# Editing a minibinder against an archaeal ArsR-type protein

The target is an HTH arsR-type domain-containing protein from Archaea.

Target sequence: MRNVNRGLASRSKIIDAMEKGKTRINEISEKTGLTESCVSHHLRLLLRQRVVSSAVVGRGNRWSLTKYGQEKLG

Starting binder: HLPLLTKKEVKIFKKLIKSLIKGVKKAAKKGLDKKTAKKVISQLNELLKNIEEYSVIDALFDLYDIMDGVGKKELFDMIQAVEKEIFDNQ

Computed backbone of the complex, before any changes:
């Protein structure tokens, strides 16, 4: 039972989008079908876990998987 | 192997979940699809029932994902306020 709750499925979708090169919340939202609010809150939690990092580039944040996040979540 | 919620945190999350259920019911009276509201309330009740088995992070992930079904900023803000309280004061 891989998707016992929605939160686990959403994290996997977000990580998959990021592995495919999406770095902005709107891009991740479009790829995953999640709202931008949902993506933003998930990314912040993943940031707290050090699975992702962010940097301000121009007018917004660019999000990427850390080395830890790629090894752990895969 | 995240630590489970403390007794204090369980009380905080139970209060939050009950408040979110009230918020979804209010949204249903104001035009949120009734089928969606029922699904979201069911998910919140399931989380409430099992909350003692969660860590802080897992509970927050579930709450943000569940509330994506409603999409109201006010309800996301309620969750974020609890998140900030726990992480900023610990």
């Amino acid at each position: 039972m891989r998707n016992v709750n929605r939160g686990l499925a959403s994290r996997s979708k977000i990580i998959d989008a990021m592995e495919k090169g999406k770095t902005r919340i709107n891009e991740i939202s479009e790829k995953t079908g999640l709202t931008e609010s949902c993506v933003s809150h998930h990314l912040r939690l993943l940031l707290r876990q050090r699975v992702v990092s962010s940097a301000v580039v121009g007018r917004g944040n660019r999000w990427s998987l850390t080395k830890y996040g790629q090894e752990k979540l895969g | 192997h995240l630590p489970l919620l403390t007794k204090k945190e369980v009380k905080i999350f139970k209060k939050l979940i009950k408040s979110l259920i009230k918020g979804v019911k209010k949204a249903a009276k104001k035009g949120l699809d009734k089928k969606t509201a029922k699904k979201v309330i069911s998910q919140l009740n399931e989380l409430l029932k099992n909350i003692e088995e969660y860590s802080v992070i897992d509970a927050l992930f579930d709450l943000y994902d569940i509330m994506d079904g409603v999409g109201k900023k006010e309800l996301f803000d309620m969750i974020q306020a609890v998140e900030k309280e726990i992480f900023d004061n610990q």

All structures and binding effects here come from computation, not measurement.

## The face formed by helices 3 and 4

Round 1. Applied to the starting design, our first template, L2->Q, F61->P and E83->K are predicted to strongly disfavor binding. The variant has no reliable placement on the target. In the template, loop residue L2 only grazes target Q49, but F61 in helix 3 rests against target R11, H42, L45 and L46, and E83 in helix 4 forms salt bridges with target R44 and R48. Proline can distort a helix and lysine should repel arginines, so either could be responsible.

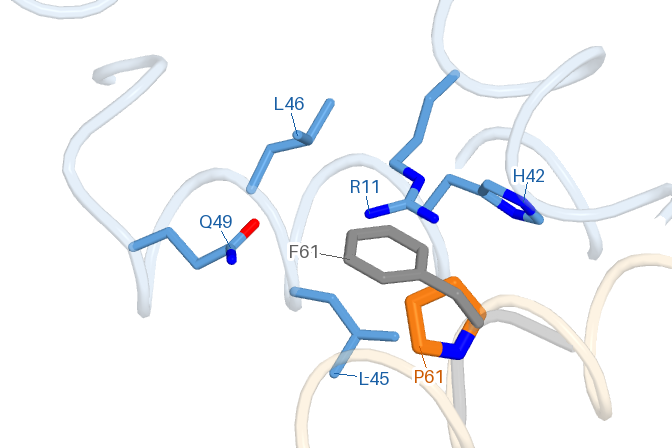
F61->P overlaid on the template's pose near target R11, H42, L45 and L46, with the old side chain gray, the new one orange and target residues blue. The close-ups each come from a single predicted structure, whose polar contacts are dashed; only those that persist from model to model count as bonds in the text.

Round 2. Consider K39->E, D58->G and F87->L, which together worsen predicted binding and leave the docking uncertain. Binder K39 in helix 2 has no stable contact to lose. Glycine, however, cannot keep D58's salt bridge to target R11, and leucine offers target R48 less surface than the F87 ring.

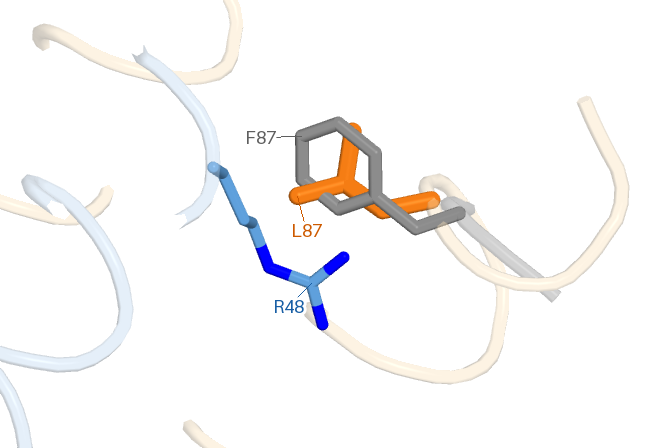
F87->L overlaid on the template's pose beside target R48.

Round 3. Due to I57->F, D58->E and I86->V, the modelled interaction is reinforced. Where binder I57 touches target Q49, F57 also reaches R48, and aromatic rings often sit well against arginine. The longer acid at 58 switches its salt bridge from target R11 to R2, while position 86 still has no lasting contact. Binder F61 also gains target Q49, and binder E83 gains target L45. The credit can't be divided, and all three edits enter the template.

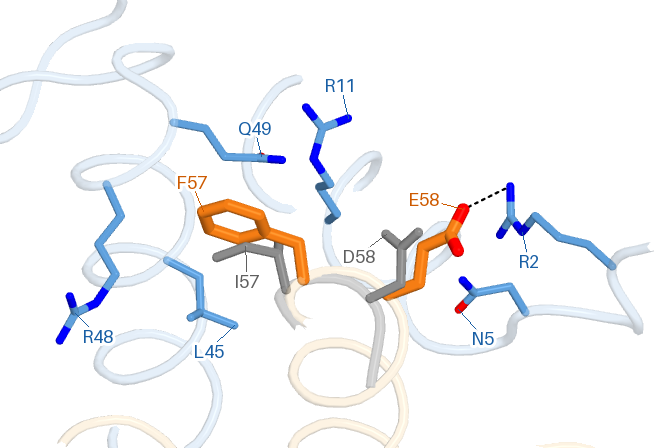
I57->F and D58->E with target R2, R11, R48 and Q49.

## Position 68 and the flanking helices

Round 4. Applied to the template, E53->W, D68->Y and Q80->A are expected to disfavor binding heavily, and no convincing complex emerges. Binder E53 only brushes target R2, whereas D68 hydrogen-bonds to target T35 and touches C38, and binder Q80 lies against target H41 and R44. Tyrosine may be too bulky for the small polar site at 68, though the other edits could contribute.

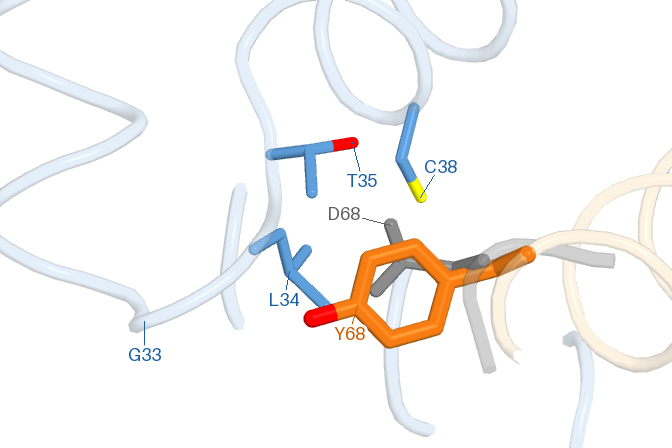
D68->Y near target T35 and C38.

Round 5. Consider E53->F, D68->E and F87->A, which make predicted binding much worse. Binder E68 keeps the contacts with target T35 and C38, A87 still touches target R48, and F53 makes a backbone hydrogen bond with target R2. Elsewhere, binder D88 gains a salt bridge to target R48, and binder F76 loses target S37. These modest shifts don't explain so large a drop.

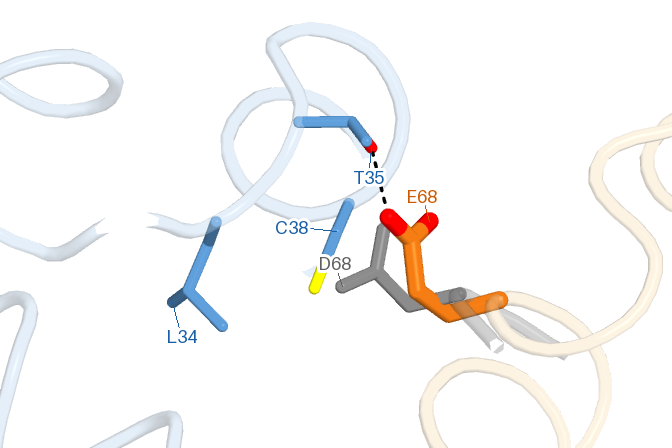
D68->E with target L34, T35 and C38.

Round 6. With A81->D, the computed interaction is essentially undisturbed. Neither side chain at this helix 4 position makes steady contact with the target, so the new charge presumably has little to act on. The template keeps alanine.

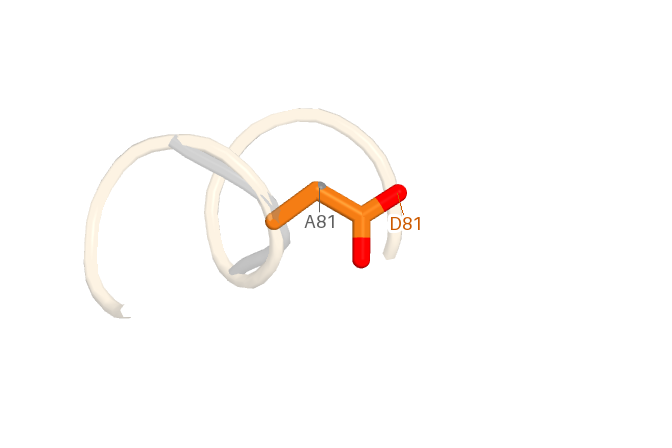
A81->D, with no target residue close enough to draw.

## Position 61 and its helix 3 neighbours

Round 7. Applied to the template, F61->S is predicted to disfavor binding. The ring touches target G7, R11, H42, L45, L46 and Q49, of which serine keeps only G7. Binder E58 picks up target L8 and binder D65 hydrogen-bonds to target H42, but that apparently cannot replace a large nonpolar group against the leucines.

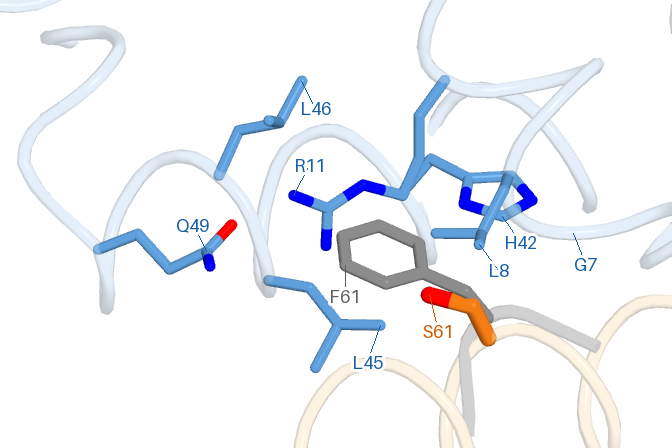
F61->S among target G7, R11, H42, L45, L46 and Q49.

Round 8. Consider F61->Q, which sharply worsens modelled binding. Glutamine hydrogen-bonds to target R11 and touches H42, yet it too abandons L45 and L46. A polar bond seems a poor trade for hydrophobic packing here, although the contacts don't show why glutamine fares worse than serine.

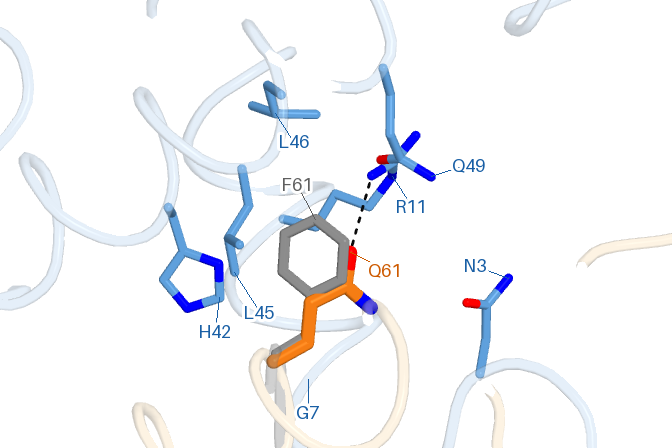
F61->Q with target R11, H42, L45 and L46.

Round 9. Due to F57->M, E58->L and F61->K, the predicted interaction is severely undermined, with no dependable binding geometry. The edits remove the ring against target R48 and Q49, the salt bridge to target R2 and the ring against the leucines. Lysine would also bring positive charge toward target R11.

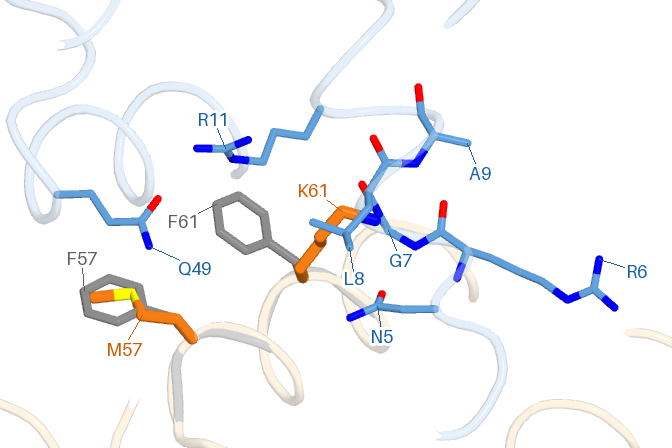
F61->K and F57->M overlaid on the template's pose near target G7, R11 and Q49.

Round 10. Applied to the template, F57->I, E58->L and D65->E greatly disfavor computed binding, and the binder's placement becomes uncertain. Again the ring at 57 and the acid at 58 go. Binder D65 sits against target R6 and G7 and hydrogen-bonds to S10, a close fit that a longer side chain might spoil.

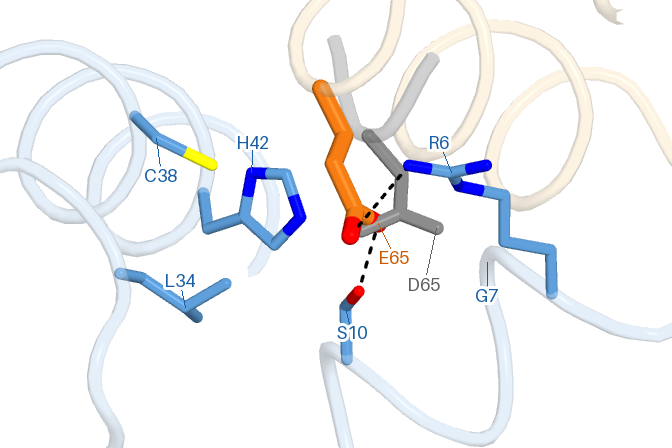
D65->E near target R6, G7, S10 and H42.

## Across the rim and centre of the interface

Round 11. Consider Q80->D, which leaves predicted binding about where it is. Aspartate trades glutamine's packing against target H41 and R44 for a salt bridge to R44. Gain and loss may cancel, and the template keeps Q80.

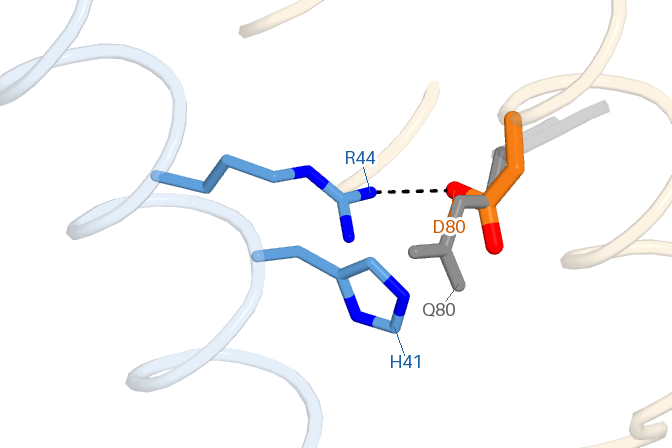
Q80->D with target H41 and R44.

Round 12. Due to V56->A, the modelled interaction is reinforced. Neither residue at this helix 3 position holds a target contact, so the effect is probably indirect. Salt bridges appear from binder D62 to target R6 and from binder D88 to target R48, while binder F76 leaves target S37. Perhaps the smaller, helix-friendly alanine lets the binder settle differently. A56 joins the template.

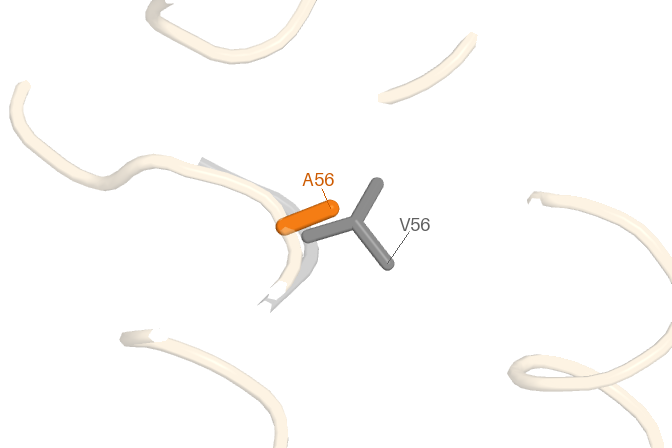
V56->A, with no target residue near enough to show.

Round 13. Applied to the template, E46->N, F57->S and I66->Q are predicted to strongly disfavor binding, and give no trustworthy complex. Binder E46 only skims target N3 and R6, but F57 covers target R48 and Q49, and I66 leans on target R6. Turning both nonpolar side chains polar plausibly costs packing.

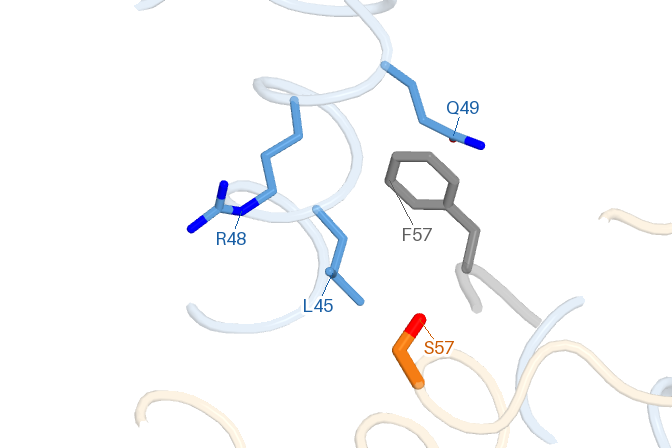
F57->S overlaid on the template's pose near target L45, R48 and Q49.

Round 14. Consider F61->V, D62->N and F87->W, which leave expected binding far worse and the docking unresolved. Valine is nonpolar but probably too short to fill the F61 site. Asparagine lacks the charge for D62's bridge to target R6, and tryptophan adds bulk beside target R48. Any of these could matter.

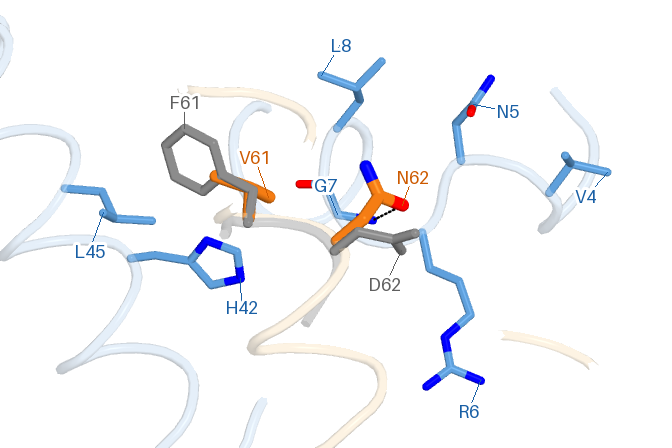
F61->V and D62->N near target R6, G7, H42 and L45.

Round 15. Due to F61->D, D62->N and Y64->H, the computed interaction is badly undermined. Binder D61 forms a salt bridge with target R11 and a hydrogen bond with H42, but loses the leucines. Binder N62 gives up the bridge to target R6, while H64 keeps the tyrosine's contacts with target H41 and L45 and adds H42. New hydrogen bonds to the target backbone appear elsewhere, yet as in round 8, polar gains seem unable to offset lost packing.

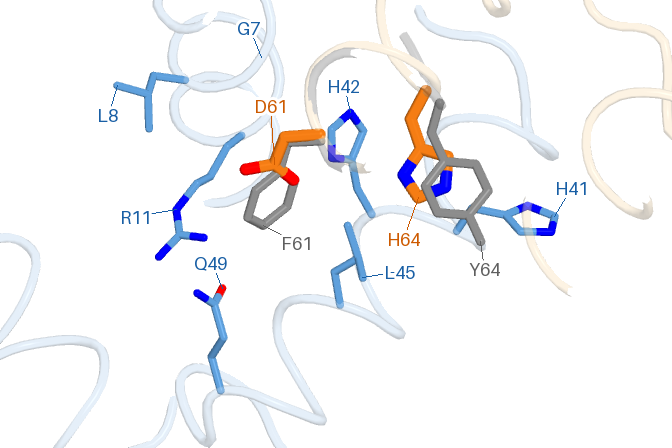
F61->D and Y64->H with target R11, H41, H42 and L45.

## Target R6 and the surrounding contacts

Round 16. Applied to the template, Q43->E is predicted to disfavor binding. This helix 2 residue already touches target R6, and now forms a salt bridge with it, as does binder D65. Meanwhile binder D62 swaps its R6 bridge for a hydrogen bond to the target G7 backbone, and the positive binder K39 ends up near R6. These mixed changes offer no clear cause.

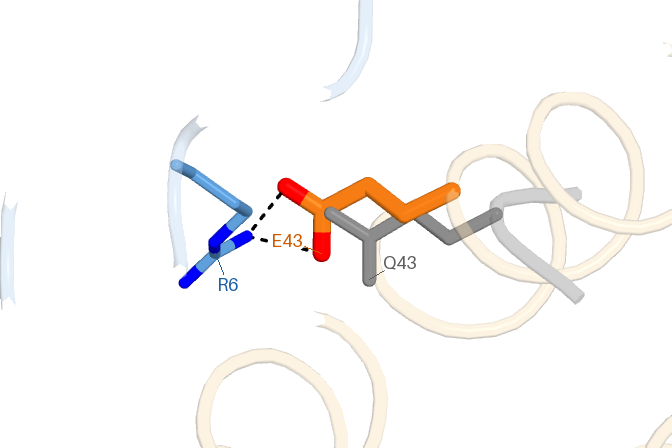
Q43->E beside target R6.

Round 17. Consider E46->Q, L60->I and F87->Y, which greatly worsen predicted binding and yield no reliable complex. Binder E46 is marginal to the interface, but L60 meets target L45 and F87 meets target R48. Altered branching or an added hydroxyl might upset those fits, conservative as the edits look.

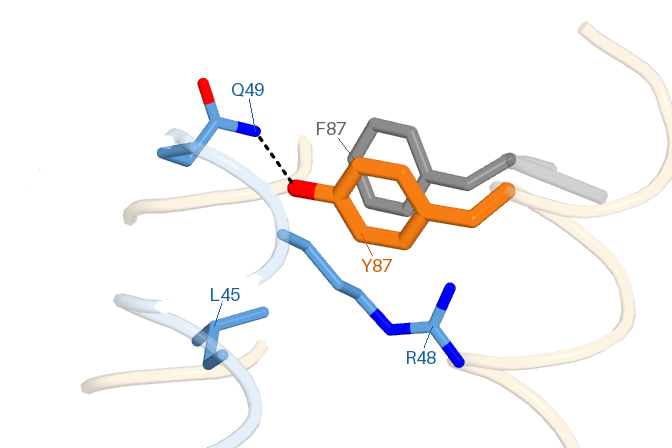
F87->Y near target L45, R48 and Q49.

Round 18. Due to L2->E, G69->D and Q80->V, the modelled interaction is reinforced. Binder D69 in helix 3 forms a salt bridge to target R6 where glycine has no stable contact, while E2 only grazes target Q49 and V80 grazes target H41 and R44. Binder F57 gains target L45, and binder Q43 leaves R6. The binder K39 and D62 shifts of round 16 recur, so they need not be harmful overall. The new bridge is a plausible but untested cause, and all three edits enter the template.

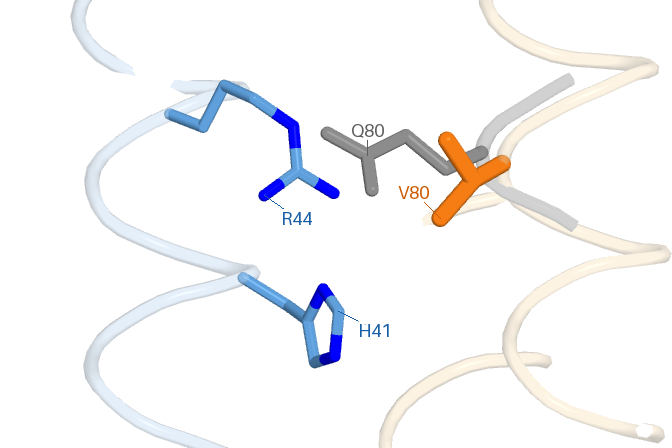
Q80->V with target H41 and R44.

Round 19. Applied to the template, D68->F is expected to strongly disfavor binding, and no credible placement remains. Phenylalanine cannot make aspartate's hydrogen bond to target T35 and may crowd the site. This lone edit supports the suspicion about tyrosine in round 4.

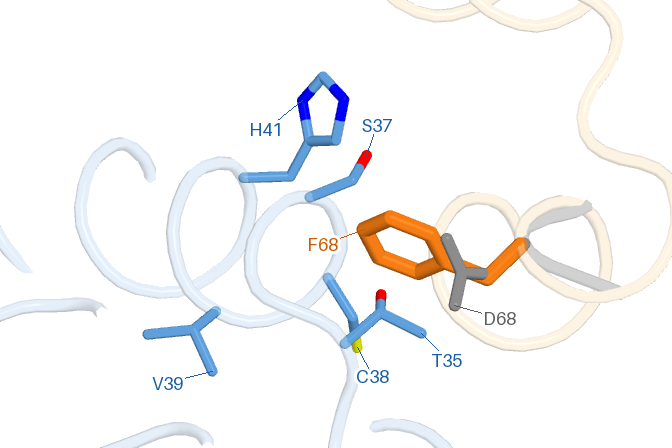
D68->F overlaid on the template's pose near target T35, S37 and C38.

## What this target wants

The best design is the round 18 template, predicted to bind far better than the start and modelled with a confident interface. It carries L2->E, V56->A, I57->F, D58->E, G69->D, Q80->V and I86->V.

Final binder: HEPLLTKKEVKIFKKLIKSLIKGVKKAAKKGLDKKTAKKVISQLNELLKNIEEYSAFEALFDLYDIMDDVGKKELFDMIVAVEKEVFDNQ

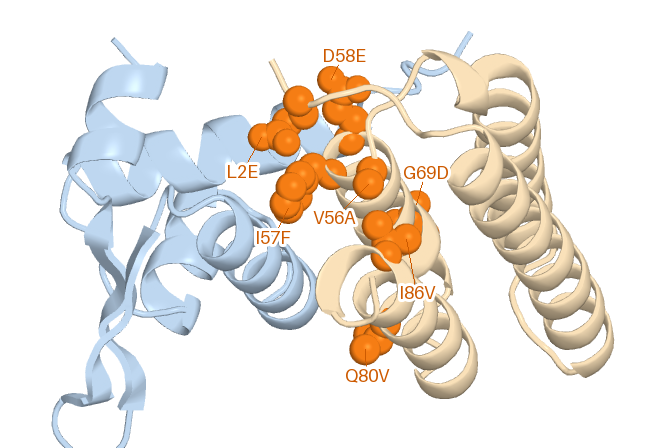
The final complex, with the target pale blue, the binder pale orange and side chains that differ from the start as orange spheres.

The predictions favor a hydrophobic centre on binder helix 3, where F57, L60, F61 and Y64 gather around target L45. The evidence is clearest for the large nonpolar ring at 61, since every variant replacing it fares worse, including two single edits.

Around that centre they favor acids: binder D65 and D69 at target R6, D62 at the target's R6 and G7 backbone, D68 at target T35, and E83 and D88 toward the target's R44 and R48 patch, with binder F87 lying against R48. Most of these roles rest on contacts or grouped edits. Off the contact surface, alanine is preferred to valine at binder position 56.

They argue against small or polar residues at binder position 61, aromatic bulk at 68, and assuming that another salt bridge must help: the one from binder D80 leaves predicted binding about the same, and the one from E43 accompanies a decline.